Client: The target is a Roadblock/LAMTOR2 domain-containing protein.

Target sequence: MQETLDALREIPHVISVEFLDKENNNTGLSFQQLSALLNKKSRLTLIGNEGCAVFFENKSSIFLVRTEANVNLGAIDLLIDSLKKRA

Starting nanobody sequence: QVQLVESGGALVQPGGSLRLSCAASGFTVRNYAMRWYRQAPGKEREWVAGILAGTRSTSYEDSVKGRFTISRDDARNTVYLQMNSLKPEDTAVYYCAKIEVVGLLRFKLYWGQGTQVTVSS

Backbone model:
Amino acid sequence: MQETLDALREIPHVISVEFLDKENNNTGLSFQQLSALLNKKSRLTLIGNEGCAVFFENKSSIFLVRTEANVNLGAIDLLIDSLKKRA
Amino acid sequence: QVQLVESGGALVQPGGSLRLSCAASGFTVRNYAMRWYRQAPGKEREWVAGILAGTRSTSYEDSVKGRFTISRDDARNTVYLQMNSLKPEDTAVYYCAKIEVVGLLRFKLYWGQGTQVTVSS
């Protein structure tokens, strides 16, 4: 887990990799809304003109990667997918 | 008031080294993602290196990886760019930037005035 988070932080154009607090997050979406959206998907990627937000769940925690628009989303996806391999 | 002042730019020979400084005021650099960008004559400003808040995680554009090192001195509220093995293609005005998150998908960059680096044989 920590190694994957560190790898995400080292991808060019990544701005932050954050653990989302159930009570205190700055996304404009409640934890319940995010959890509901993620239960149907391994991750949620929002793409805007100025940047991207990638939410993913691992072991009941939700993480957020914020990026500039020109990030390599494929590199992010690959790292997140490596966390989802099933035992 | 957010201010970023770059310094340390100079004329150097290929293979030389420089350390750029970005002195910040009006905010604590440790708490924000900080970056270096550069702009060569006639080209768009491009990202060079970044350091993330809270973890000291760093990242680099491919052409400078292994030659440039971004770092942060929390006591001096200053960000550095150590540039080694300089090449003529590194010639540019170098800018320090603070990244402020202003929305889920929106960011604002605050720029310094820049410092000129010239690598000439």

Consultant: Every structure and outcome here comes from computational prediction, with nothing measured in an experiment.

Client: Numbering sequentially along each chain, rather than by an antibody scheme, what does V101I do in the binder's CDR3?

Consultant: Val101 rests against target Arg66. The mutation gives a predicted gain, so this variant becomes the parent sequence. Ile101 keeps that contact and also reaches target Ile15, suggesting that its extra carbon fills available space.

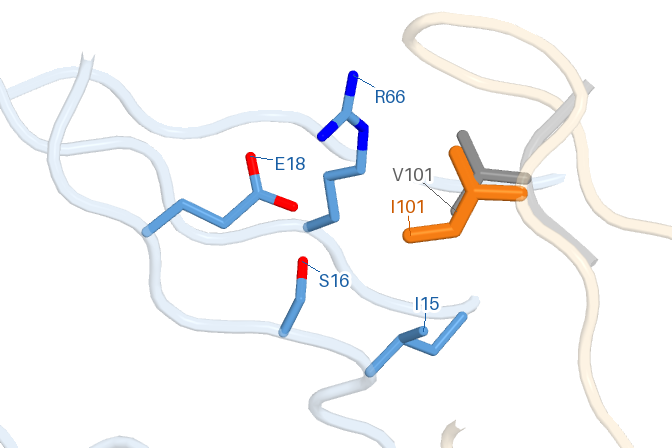
V101I beside target Ile15 and Arg66, with the old side chain gray, the new one orange and target residues blue. Throughout, dashed lines are the polar contacts of just the one model drawn; the text counts only contacts that most of the models share.

Client: What about A33W together with L105N?

Consultant: Ala33 in CDR1 grazes target Ile15, while Leu105 in CDR3 sits against target Leu46, Cys52 and Ala53. Predicted affinity decreases sharply, and no reliable pose emerges. Tryptophan may be too bulky, or asparagine too polar for that patch; the pair cannot separate these explanations.

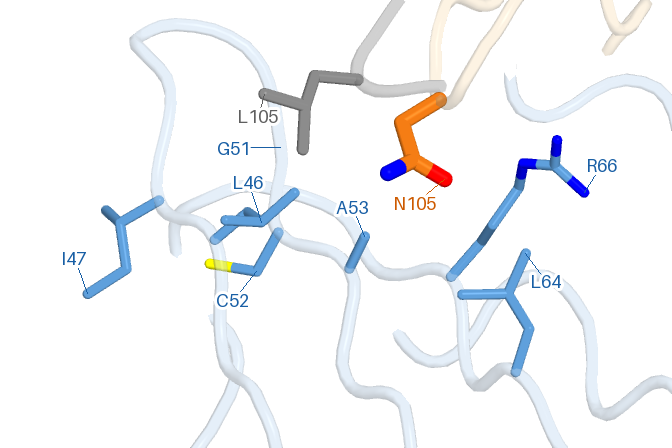
L105N laid onto the parent's pose, near target Leu46, Cys52 and Ala53.

Client: How does L104W fare?

Consultant: Leu104 in CDR3 nestles among target Thr27, Ala53, Phe55 and Leu64. The result is a large predicted loss, with the binder's placement uncertain. This mostly hydrophobic pocket probably accommodates leucine but lacks room for an indole ring.

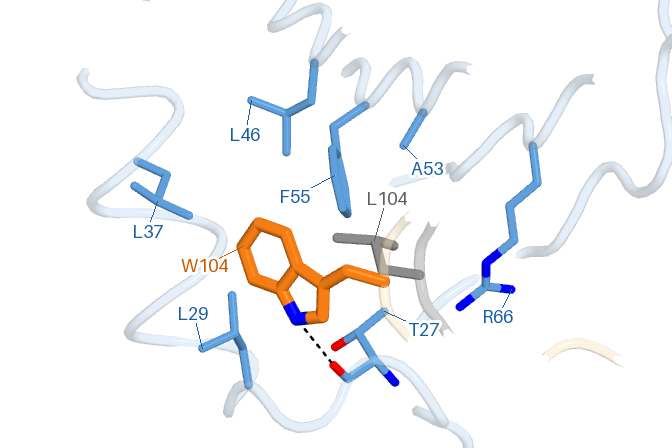
L104W with target Thr27, Ala53 and Phe55.

Client: And A33I combined with L105M?

Consultant: Ala33 lies at the edge of target Ile15, and Leu105 covers the patch around target Leu46. Predicted affinity decreases, so the parent sequence stays. There is no dependable pose to explain why. Both replacements are hydrophobic, which suggests a problem of shape at one position or both.

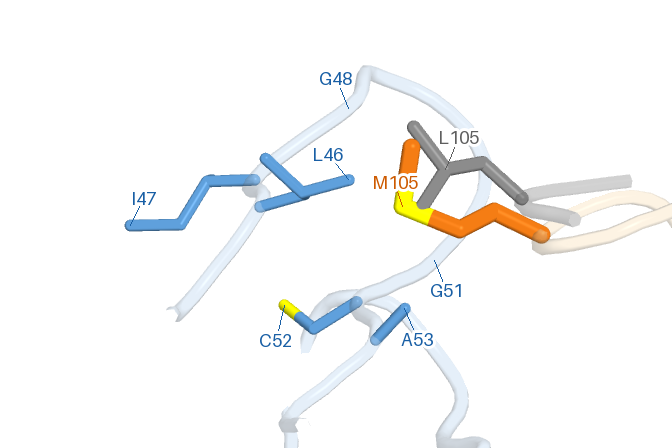
L105M with target Leu46, Cys52 and Ala53.

Client: What happens with R35E plus L105F?

Consultant: Arg35 in CDR1 forms a salt bridge with target Glu68, and Leu105 meets target Leu46, Cys52 and Ala53. A large predicted loss follows, leaving the new contacts unresolved. Glutamate could repel Glu68 and phenylalanine could crowd its neighbours, but this variant isolates neither effect.

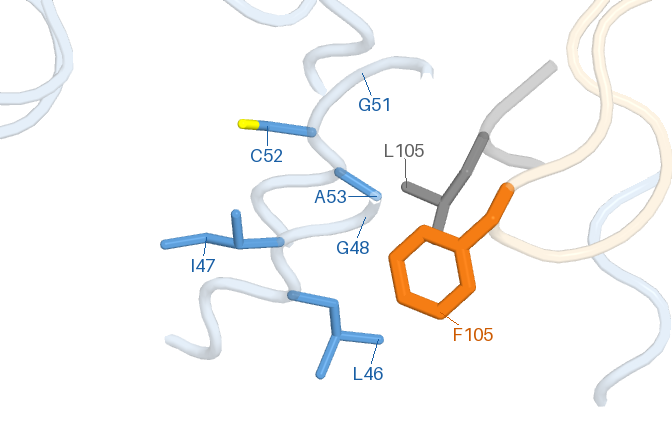
L105F near target Leu46, Cys52 and Ala53.

Client: In CDR2, what does L52D do?

Consultant: Leu52 lies against target Arg9, Val14 and Ile15. Predicted affinity decreases steeply, and the complex has no trustworthy arrangement. Despite the nearby arginine, aspartate probably sacrifices hydrophobic packing and puts a charge where water cannot easily reach it.

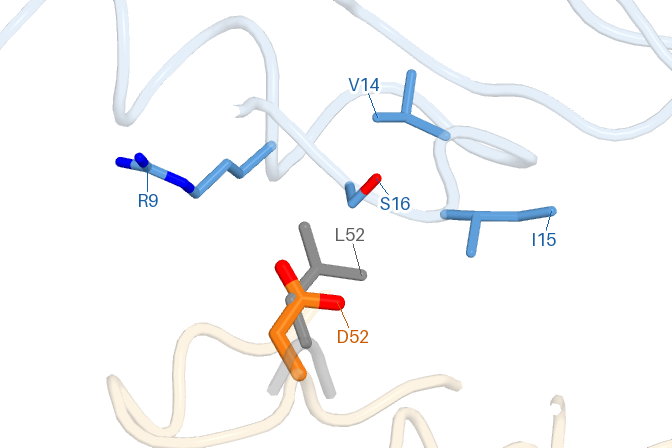
L52D beside target Arg9, Val14 and Ile15.

Client: Suppose S59F is paired with L104W?

Consultant: Ser59 in CDR2 touches target Glu10, and Leu104 occupies the pocket by target Phe55. This pair brings a large predicted loss without a clear pose. L104W already does that alone, so we learn little about Phe59.

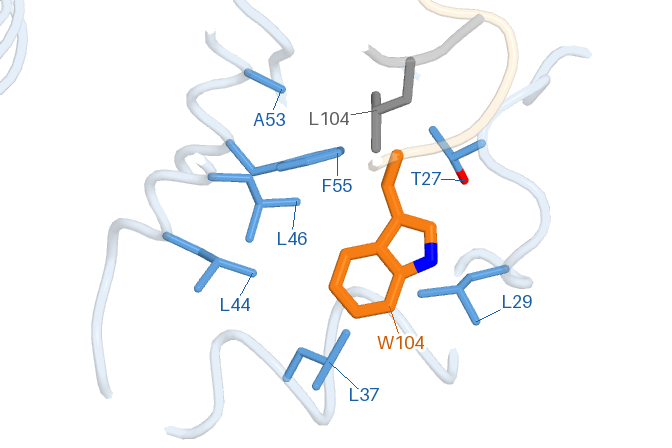
L104W among target Thr27, Leu46, Ala53 and Phe55.

Client: What about R35Y?

Consultant: Arg35 both leans on target Glu68 and pairs with its charge. With tyrosine, predicted affinity decreases greatly. No new contacts can be assigned reliably, but a rigid, neutral ring cannot reproduce a salt bridge, which is the likely cost.

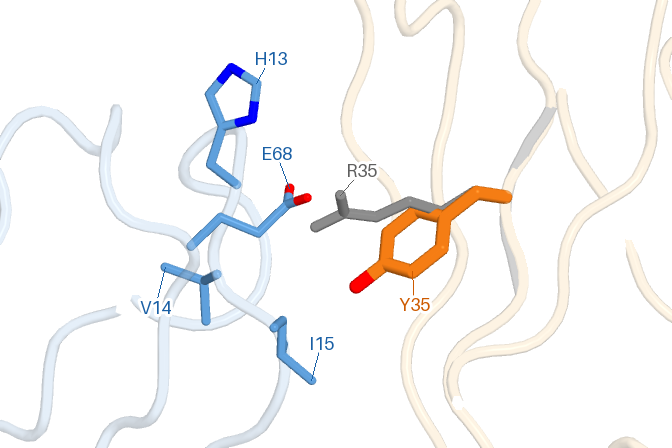
R35Y laid onto the parent's pose, near target His13, Val14 and Glu68.

Client: How do S57G and R106K work out together?

Consultant: Ser57 in CDR2 contacts target Arg9, and Arg106 in CDR3 makes a salt bridge with target Glu50. Predicted affinity is essentially unchanged, and neither mutation is kept. Gly57 only brushes Arg9 and Glu10, and Lys106 hardly reaches Glu50, while binder Arg56 gains a salt bridge with target Asp6. Either that compensates, or the original contacts contribute little.

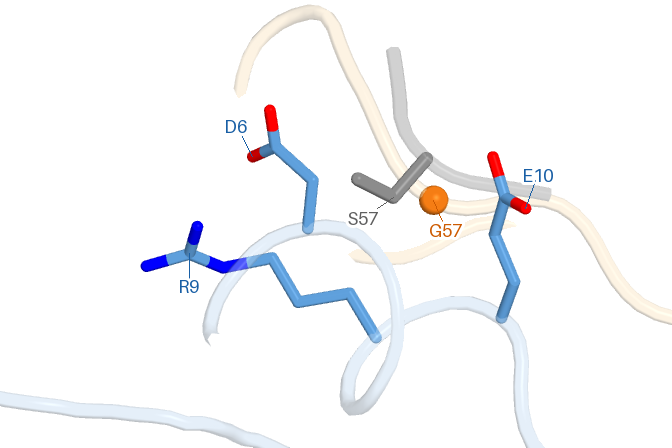
S57G with target Asp6, Arg9 and Glu10.

Client: And R35Q?

Consultant: This replaces the arginine paired with target Glu68. The predicted loss is large, and the binder's position is unclear. Glutamine can donate hydrogen bonds but is shorter and uncharged. Together with the tyrosine result, that suggests the site depends on arginine's charge and reach.

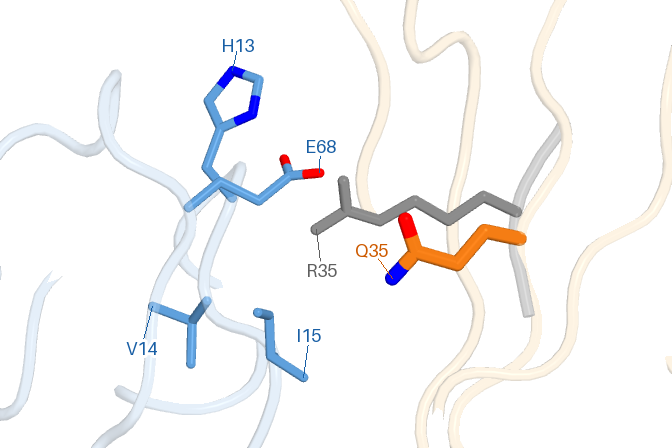
R35Q beside target His13, Val14 and Glu68.

Client: What does R106S do?

Consultant: Arg106 pairs with target Glu50. Predicted affinity holds about level, and the parent sequence is retained. Ser106 scarcely contacts Glu50, so this salt bridge appears dispensable, perhaps because surrounding water competes for both charges.

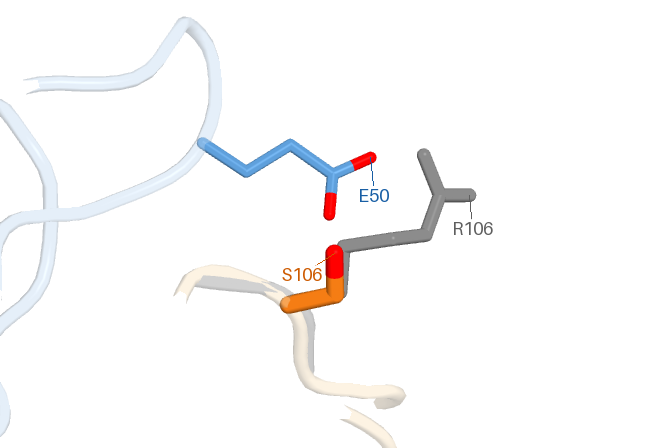
R106S and target Glu50.

Client: How does L105F fare by itself?

Consultant: Leu105 rests on target Leu46, Cys52 and Ala53. Phenylalanine produces a predicted loss and no convincing pose; its rigid ring may fit the patch poorly. The loss is smaller than with R35E included, suggesting that the charge reversal adds its own penalty.

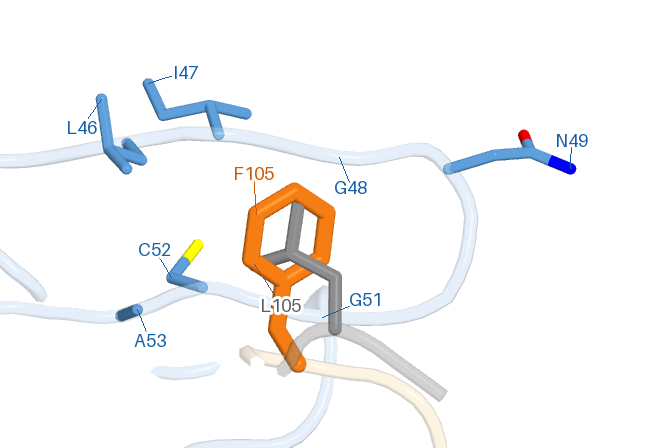
L105F with target Leu46, Gly48, Cys52 and Ala53.

Client: What about T55D?

Consultant: Thr55 in CDR2 makes only glancing contact with target Arg9 in the parent sequence. There is no appreciable predicted change, so threonine stays. Asp55 forms a salt bridge with Arg9 but also approaches the like-charged target Asp6, and binder Leu52 loses contact with target Val14. These effects may cancel.

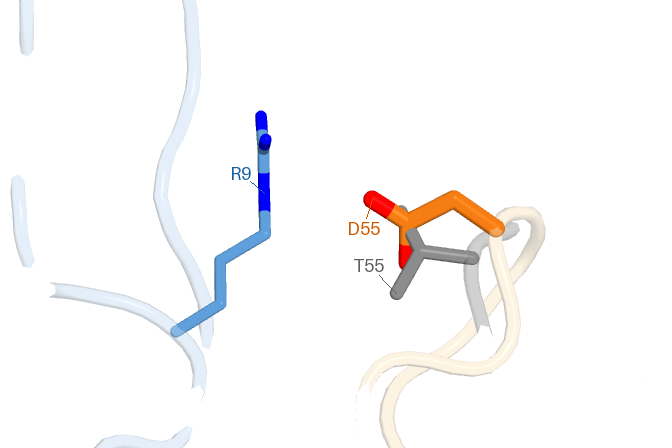
T55D next to target Arg9.

Client: And S59Y?

Consultant: Ser59 sits against target Glu10. Tyrosine causes a large predicted loss, with no reliable geometry to inspect. A plausible explanation is that the surfaces approach too closely here to admit an aromatic ring.

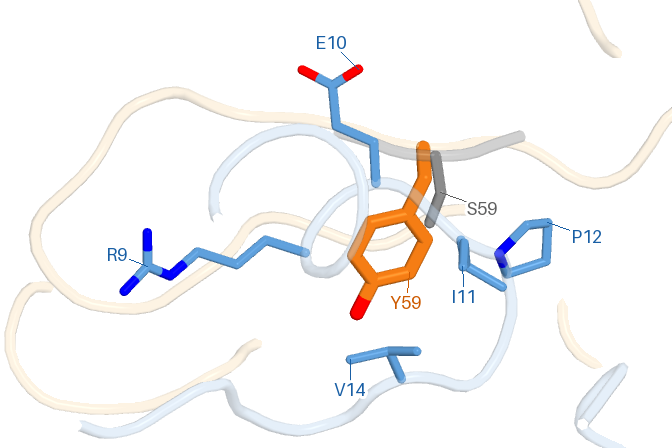
S59Y near target Arg9, Glu10 and Pro12.

Client: What happens with L105M alone?

Consultant: Leu105 contacts target Leu46, Cys52 and Ala53. Predicted affinity increases, and L105M joins V101I in the parent sequence. Met105 keeps those contacts and adds target Ile47 and Gly51, while binder Leu104 gains a backbone hydrogen bond to target Arg66. Flexible, unbranched methionine probably follows this surface better than leucine or phenylalanine. The earlier loss with A33I therefore points to Ile33, alone or in combination.

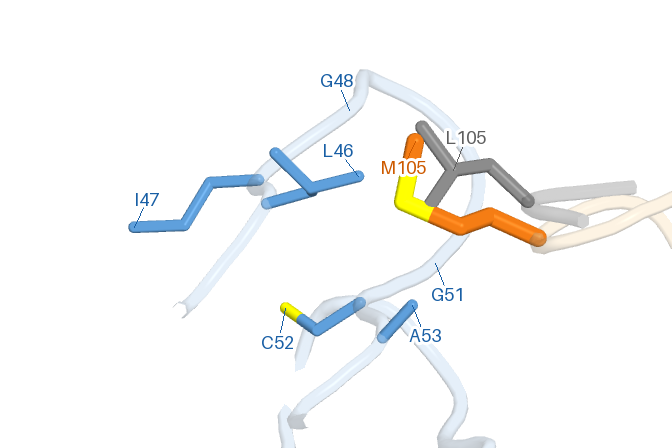
L105M among target Leu46, Ile47, Gly51, Cys52 and Ala53.

Client: How about A33V with L109Y?

Consultant: Ala33 just skims target Ile15, and Leu109 in CDR3 has no consistent target contact. The pair yields a predicted gain, and both mutations are kept. Val33 now presses against Ile15, and Tyr109 hydrogen-bonds to target Glu68. Binder Met105 also trades target Ala53 for Gly48. Valine may fill a gap too small for isoleucine or tryptophan, but either mutation could account for the gain.

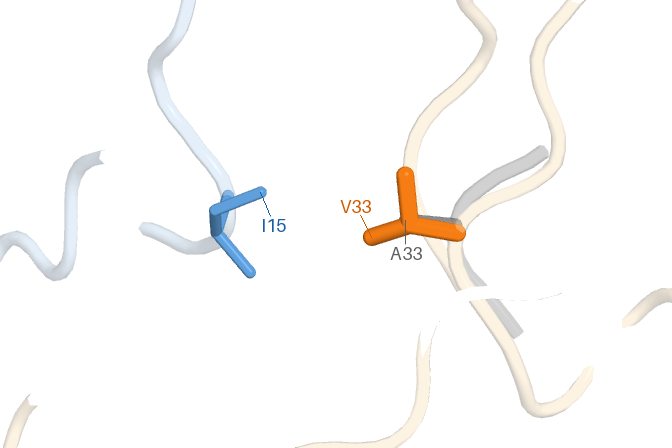
A33V beside target Ile15.

Client: Which variant ranks highest overall?

Consultant: The one carrying A33V, V101I, L105M and L109Y, which shows a large predicted gain over the start and a confidently modelled interface.

Its sequence: QVQLVESGGALVQPGGSLRLSCAASGFTVRNYVMRWYRQAPGKEREWVAGILAGTRSTSYEDSVKGRFTISRDDARNTVYLQMNSLKPEDTAVYYCAKIEIVGLMRFKYYWGQGTQVTVSS

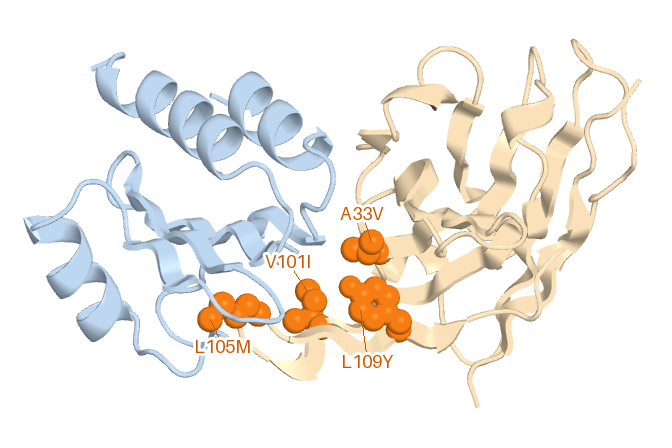
The whole final complex, with the target pale blue, the binder pale orange and side chains that differ from the start as orange spheres.

Client: So what does this target want from a binder?

Consultant: The predictions favor closely fitted hydrophobic side chains in two areas. Around target Ile15, the binder uses Val33, Leu52, Ile99, Ile101 and Phe107, with framework Trp47 on nearby target Pro12 and His13, although no variant tests binder positions 47, 99 or 107. On the target's strands, they favor Leu104 in the pocket by target Phe55 and a flexible Met105 along target Leu46 and Ile47.

Among polar contacts, they favor a positively charged Arg35 facing target Glu68, with Tyr109 as a possible supporting hydrogen bond. Binder positions 55, 57 and 106 appear more forgiving.

They argue against removing the charge at 35, introducing aspartate at 52, or placing bulky aromatics at 59, 104 or 105. Anything larger than valine at 33 also looks risky.